# Nanobody design against a Sphingomonas RelE/ParE family toxin

Target, a type II toxin-antitoxin system RelE/ParE family toxin: MKLVVSAAAGRDLDSIYDYTRGQWGEEQADRYVHELWDAFSAVARDPGRGLPATGSPAGYRRLRQGSHFIFYRIRADVLRVERVLHVRMHAVRHLS

Starting nanobody (numbered sequentially, not by an antibody scheme): EVQLVESGGGLVQAGGSLRLSCVASGIDLSRSSNAWYRQPPGNERDWVATIYGSSTYYADSVKGRFTVSRDNAKNTLYLQMNSLEPEDTATYYCWDKRAGIWGQGTLVTVSS

All structures and binding effects below are computed predictions; none was measured.

## 1. Y57R

Checked in silico, Y57R in CDR2 looked like a downgrade. Tyrosine had rested against target V33, H34 and W37 and hydrogen-bonded to the D30 backbone. Arginine only grazed target Y17 and V33, suggesting that a flexible, charged chain covered this largely hydrophobic patch poorly.

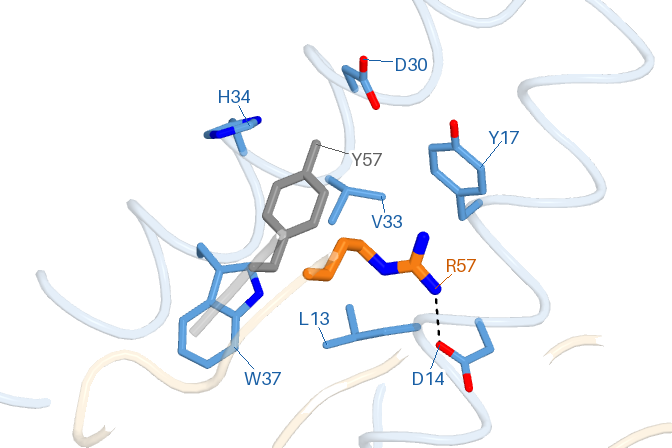
Y57R near target D30, V33, H34 and W37, with the old side chain gray, the new one orange and target residues blue. Only one of the repeated predictions is pictured each time, with dashes for its possible hydrogen bonds; the text counts only contacts that most of the models share.

## 2. Y57F

As I read the prediction, Y57F was a loss for binding. Phenylalanine kept the contacts with target V33, H34 and W37 but had no hydroxyl for the D30 backbone. That was the only visible difference, though it did not establish that the position needed a polar group.

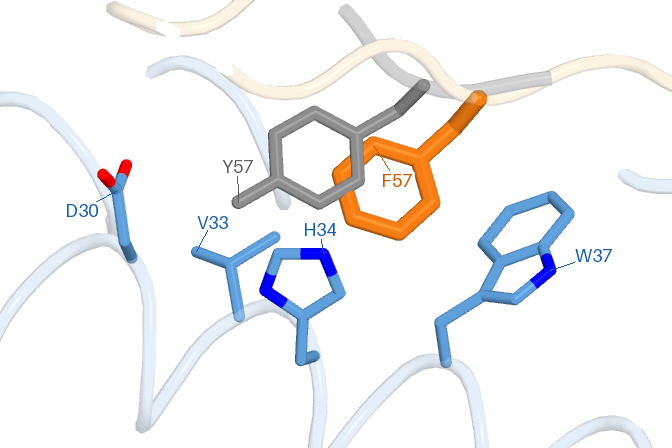
Y57F beside target D30, V33, H34 and W37.

## 3. Y52F and S55F

With Y52F and S55F in CDR2, the modelled association deteriorated. F52 still met target D14 and Y17 but lost L13 and the hydrogen bonds to D14. F55 exchanged a hydrogen bond to target D30 for contact with E26 and D30. Removing either hydroxyl from this acidic surface could have been costly.

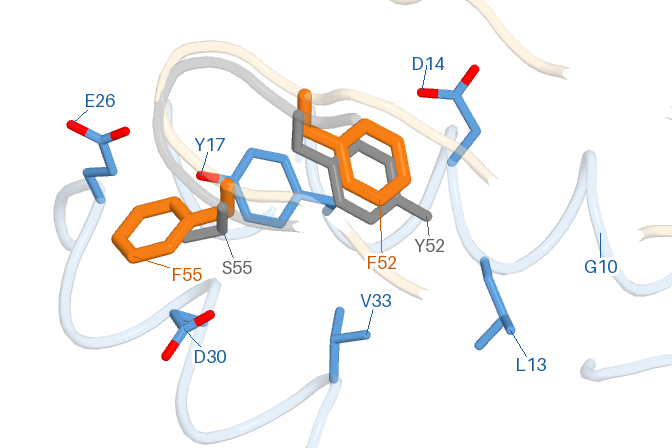
Y52F and S55F near target L13, D14, Y17, E26 and D30.

## 4. S54Q and K97H

The mutant containing S54Q in CDR2 and K97H in CDR3 was predicted to bind more tightly and became the baseline. Q54 gave up serine's hydrogen bond to target E26. H97 kept contact with target D14, S15 and D18 without lysine's salt bridge to D18, while binder Y52 gained target V33. These contacts did not readily explain the gain, and this mutant alone could not apportion it.

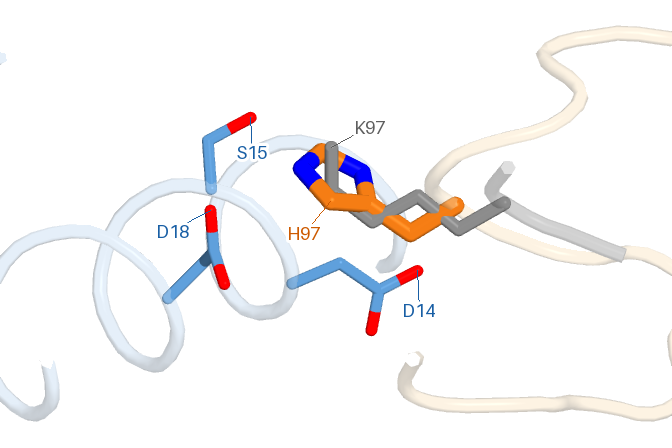
K97H beside target D14, S15 and D18.

## 5. Y52R

Y52R was predicted to make a far poorer binder than the baseline. Tyrosine had touched target L13, D14, Y17 and V33 and hydrogen-bonded to D14; the mutant could not be placed reliably. Nearby acids were apparently no reason to trade the ring for a positive charge.

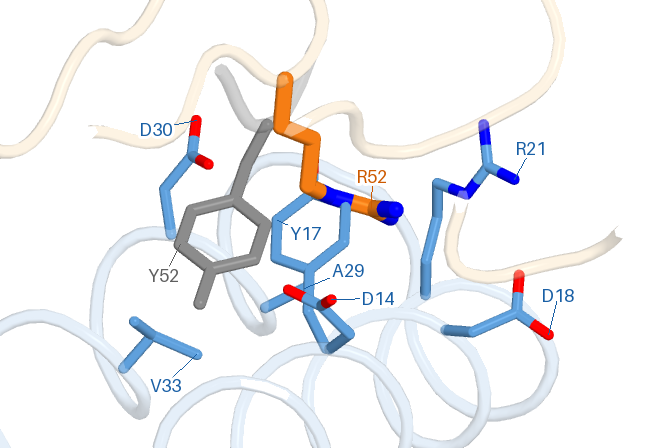
Y52R laid onto the earlier pose, near target D14, Y17, D30 and V33.

## 6. H97Y

For H97Y, computed binding fell sharply. The pose shifted, with Y97 meeting target G10, R11 and D14 where histidine had met D14, S15 and D18. Binder R98 gained a salt bridge to target D14, but framework Y37 lost its hold on target A7, G10 and R11. The larger ring may not have fitted the original arrangement.

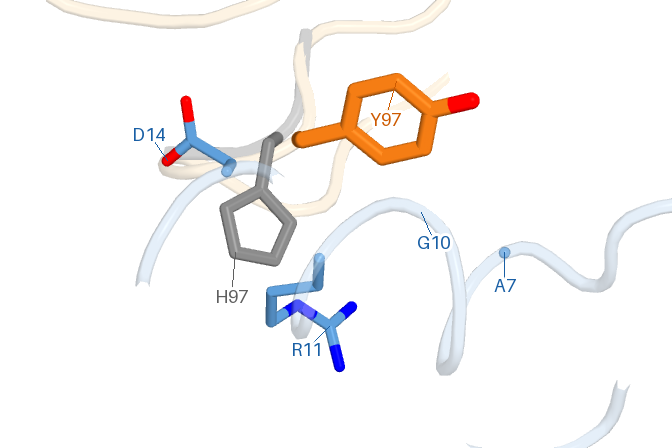
H97Y near target A7, G10, R11 and D14, with the old binder laid onto the new pose.

## 7. S33Y and Y57F

In silico, S33Y with Y57F looked like a major downgrade. No dependable pose emerged. Binder S33, in CDR1, had only brushed target D14, so tyrosine may have crowded it. However, Y57F had already been unfavorable alone, and S33Y was not isolated.

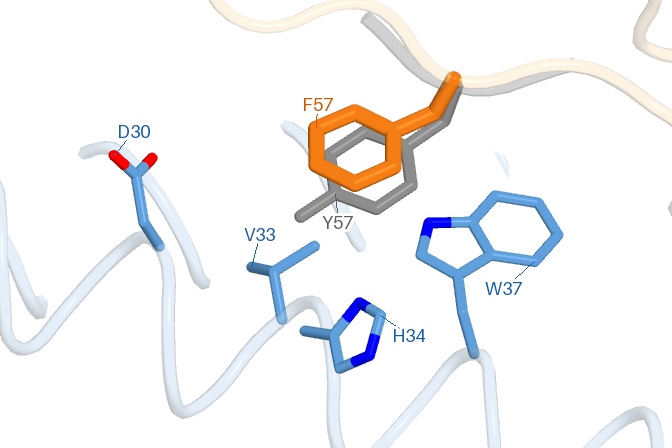
Y57F laid onto the earlier pose, beside target D30, V33, H34 and W37.

## 8. T50Y

I read T50Y in CDR2 as a large predicted loss. Threonine had made only slight contact with target D14, and the mutant had no trustworthy pose. Slight contact evidently did not guarantee room for an aromatic ring.

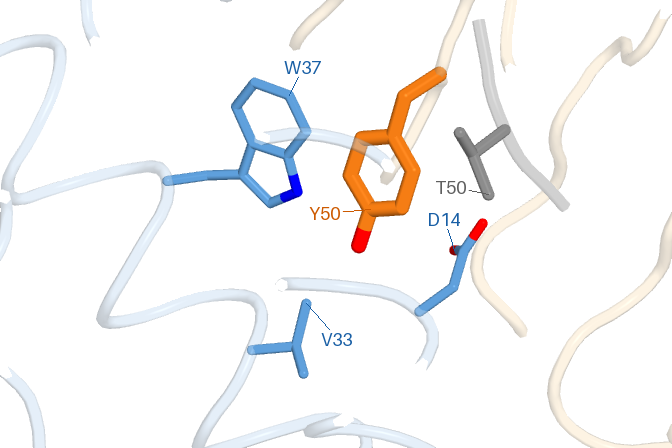
T50Y near target D14, V33 and W37.

## 9. S33K and W95M

With S33K and W95M, the modelled association deteriorated severely. The complex was too uncertain to assign contacts. Lysine replaced a small residue beside target D14, and methionine removed the CDR3 ring that had lain against target R11. Crowding or lost surface could each have contributed.

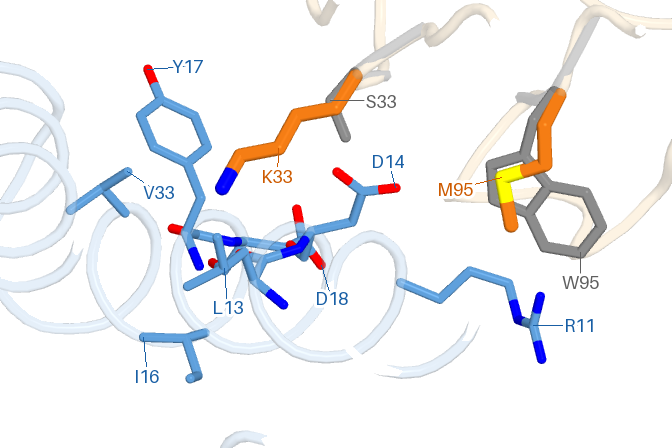
S33K and W95M laid onto the earlier pose, near target R11, D14, Y17 and D18.

## 10. H97K

The mutant containing H97K was predicted to bind more loosely. Lysine touched target D14 and S15 but lost D18, and the original salt bridge did not return. Because S54Q remained, this reversion isolated a benefit from histidine, perhaps through the fit of its compact ring.

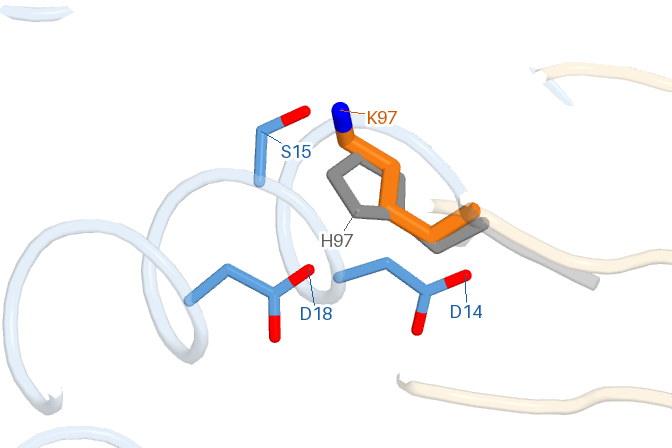
H97K beside target D14, S15 and D18.

## 11. Y52L

Y52L gave what was expected to be a much poorer binder. Leucine retained only target Y17, losing L13, V33 and D14, including the hydrogen bond. Hydrophobicity alone seemed unable to replace tyrosine's reach and polar tip.

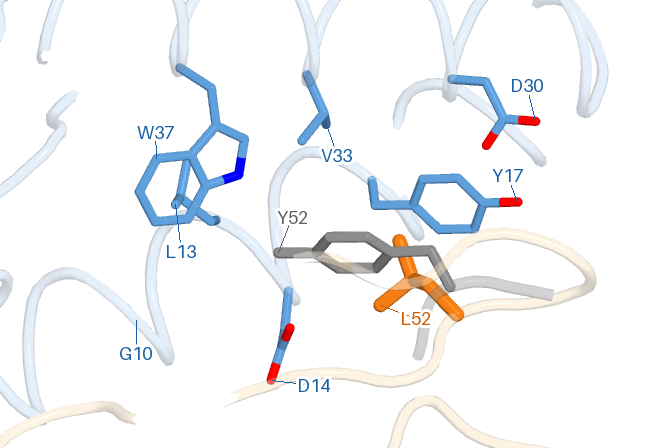
Y52L near target L13, D14, Y17 and V33.

## 12. Y57L

For Y57L, computed binding improved, and the mutant became the baseline. Leucine touched the same target residues as tyrosine: V33, H34 and W37. In the preceding baseline, Y57 had already lacked its bond to the target D30 backbone, so little was sacrificed. A branched aliphatic chain may have fitted better, although the contacts did not show why.

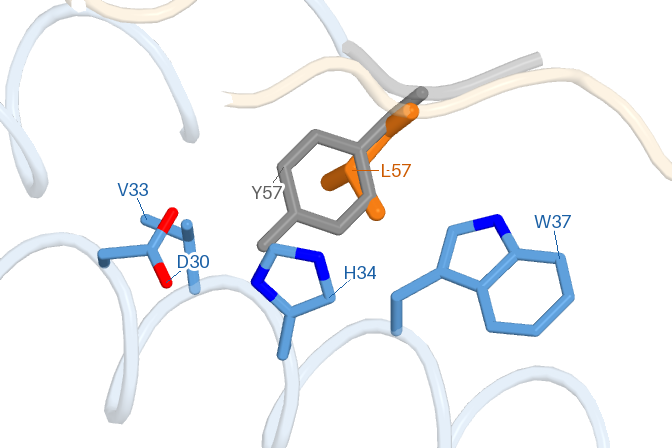
Y57L beside target D30, V33, H34 and W37.

## 13. Y52K and G53H

Checked computationally, Y52K with G53H looked like a steep downgrade. K52 kept only target Y17, while H53, like glycine, merely skimmed Y17 and E26. Binder L57 also lost target V33 and W37. The result resembled earlier replacements of Y52, but histidine's share was unknown.

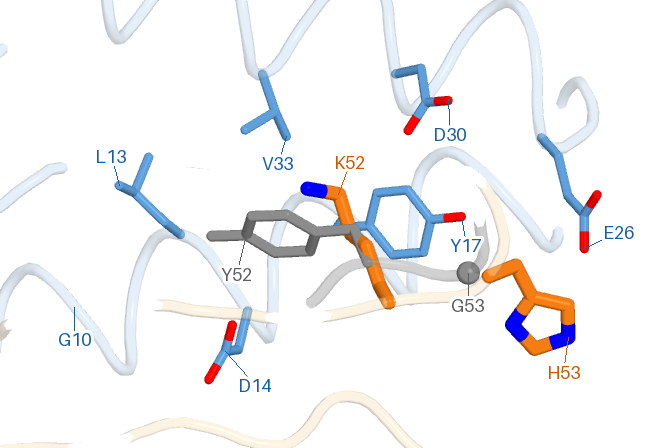
Y52K and G53H near target L13, D14, Y17, E26 and V33.

## 14. L57P and H97R

By my reading, L57P with H97R was a heavy loss for predicted binding. Proline made no consistent contact where leucine had covered target V33, H34 and W37. Arginine added a hydrogen bond to target S15 and a salt bridge to D18. Losing the hydrophobic contact may have outweighed these, though neither substitution was tested alone.

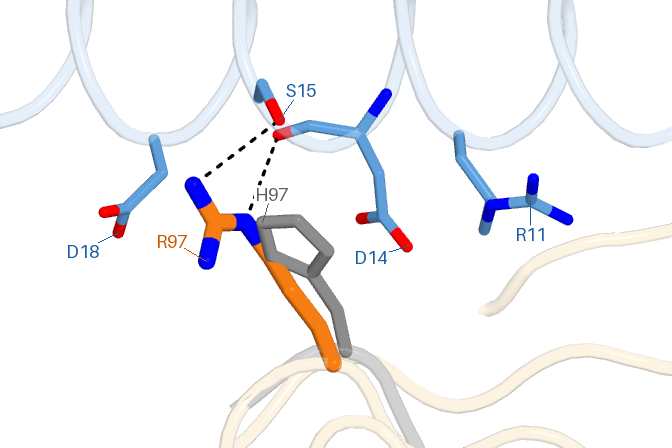
H97R beside target R11, D14, S15 and D18.

## 15. G53P

With G53P, the modelled association improved, and this became the baseline. Proline settled against target Y17 and E26, which glycine had scarcely reached. Binder Y52 regained a hydrogen bond to target D14, although L57 lost target V33 and W95 lost a bond to D14. Proline plausibly helped by adding surface and stiffening CDR2.

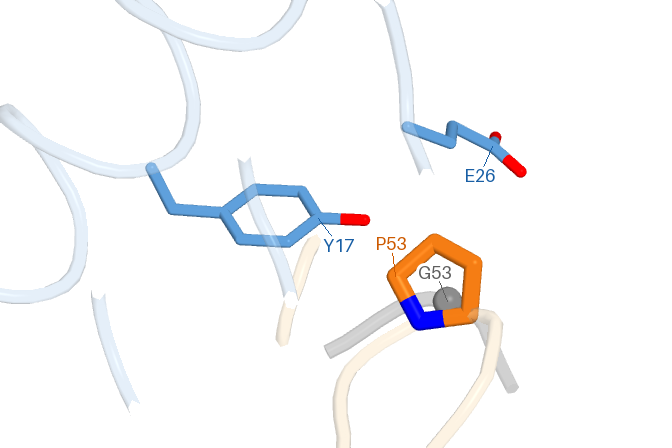
G53P beside target Y17 and E26.

## 16. L57T and A59L

The mutant containing L57T and A59L was predicted to bind about as tightly as the baseline and was not kept. T57 retained target W37 but lost H34, while L59 reached target L3. Binder Y52 exchanged its hydrogen bond to target D14 for one to W37. Gains and losses may have cancelled.

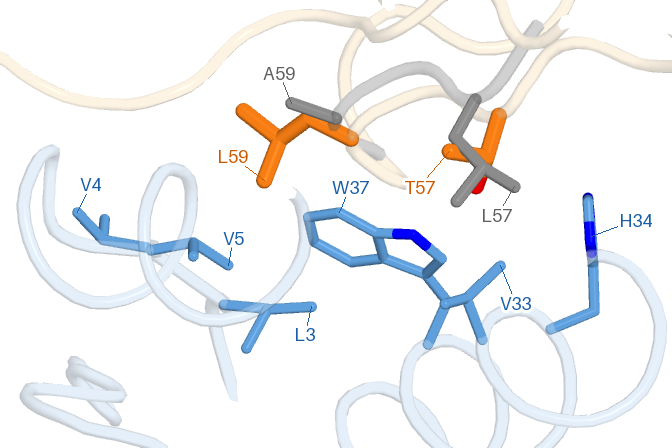
L57T and A59L near target L3, V33, H34 and W37.

## 17. S55P and H97Q

S55P with H97Q was expected to bind less well than the baseline. P55 touched target Y17, D30 and H34 but lost the hydrogen bond to D30. Q97 kept target D14 and hydrogen-bonded to S15. Binder P53 lost target E26 and L57 lost W37, hinting that CDR2 sat less well, but either substitution could have been responsible.

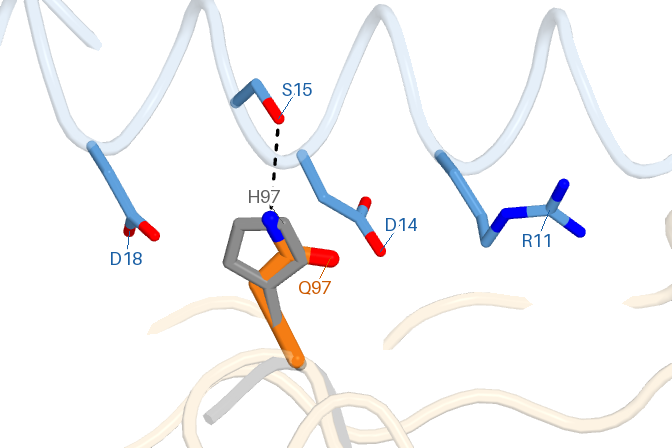
H97Q beside target R11, D14, S15 and D18.

## 18. S55R

For S55R, computed binding held steady, and the baseline stayed. Arginine replaced serine's hydrogen bond to target D30 with a salt bridge and also bonded to H34, while binder L57 lost H34. That loss, or the cost of ordering and desolvating arginine, may have offset the additions.

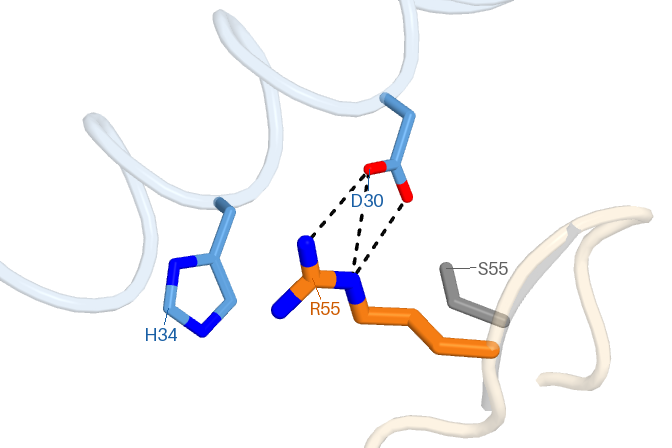
S55R beside target D30 and H34.

## What the predictions favor

The best design was mutant 15, which carried G53P, S54Q, Y57L and K97H. It had a confidently modelled interface and far better predicted binding than the start.

Final sequence: EVQLVESGGGLVQAGGSLRLSCVASGIDLSRSSNAWYRQPPGNERDWVATIYPQSTLYADSVKGRFTVSRDNAKNTLYLQMNSLEPEDTATYYCWDHRAGIWGQGTLVTVSS

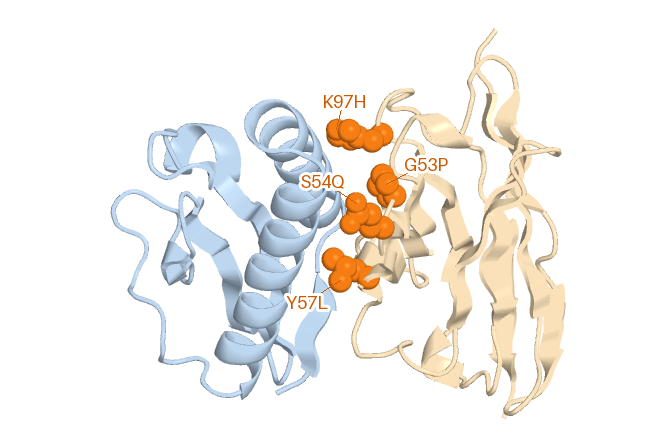
The final complex, with the target pale blue, the binder pale orange and side chains differing from the start as orange spheres.

The nanobody's framework supplied much of the modelled interface, though it was never varied. Binder R45 and W47 formed backbone hydrogen bonds with target A7 and V5, and W47 also met G10 and W37. Binder E44 and D46 made salt bridges to target R80, while binder Y37 and W102 engaged target A7 and R11.

In CDR2, the predictions favored tyrosine at 52, spanning target D14, Y17 and V33; every mutant replacing it lost ground. They favored proline at 53 against target Y17 and E26, and leucine at 57 against H34 and W37. Serine or arginine at 55 served equally as a partner for target D30, and Q54 had no demonstrated benefit of its own. In CDR3, they favored histidine at 97 beside target D14 and S15, and gave no reason to replace W95 against target R11.

They argued against tyrosine at binder positions 50 and 97, arginine or phenylalanine at 57 and, less certainly, large side chains at 33. Despite the target's many acidic residues, no mutant that introduced lysine or arginine improved predicted binding; close fit seemed to matter more than added charge.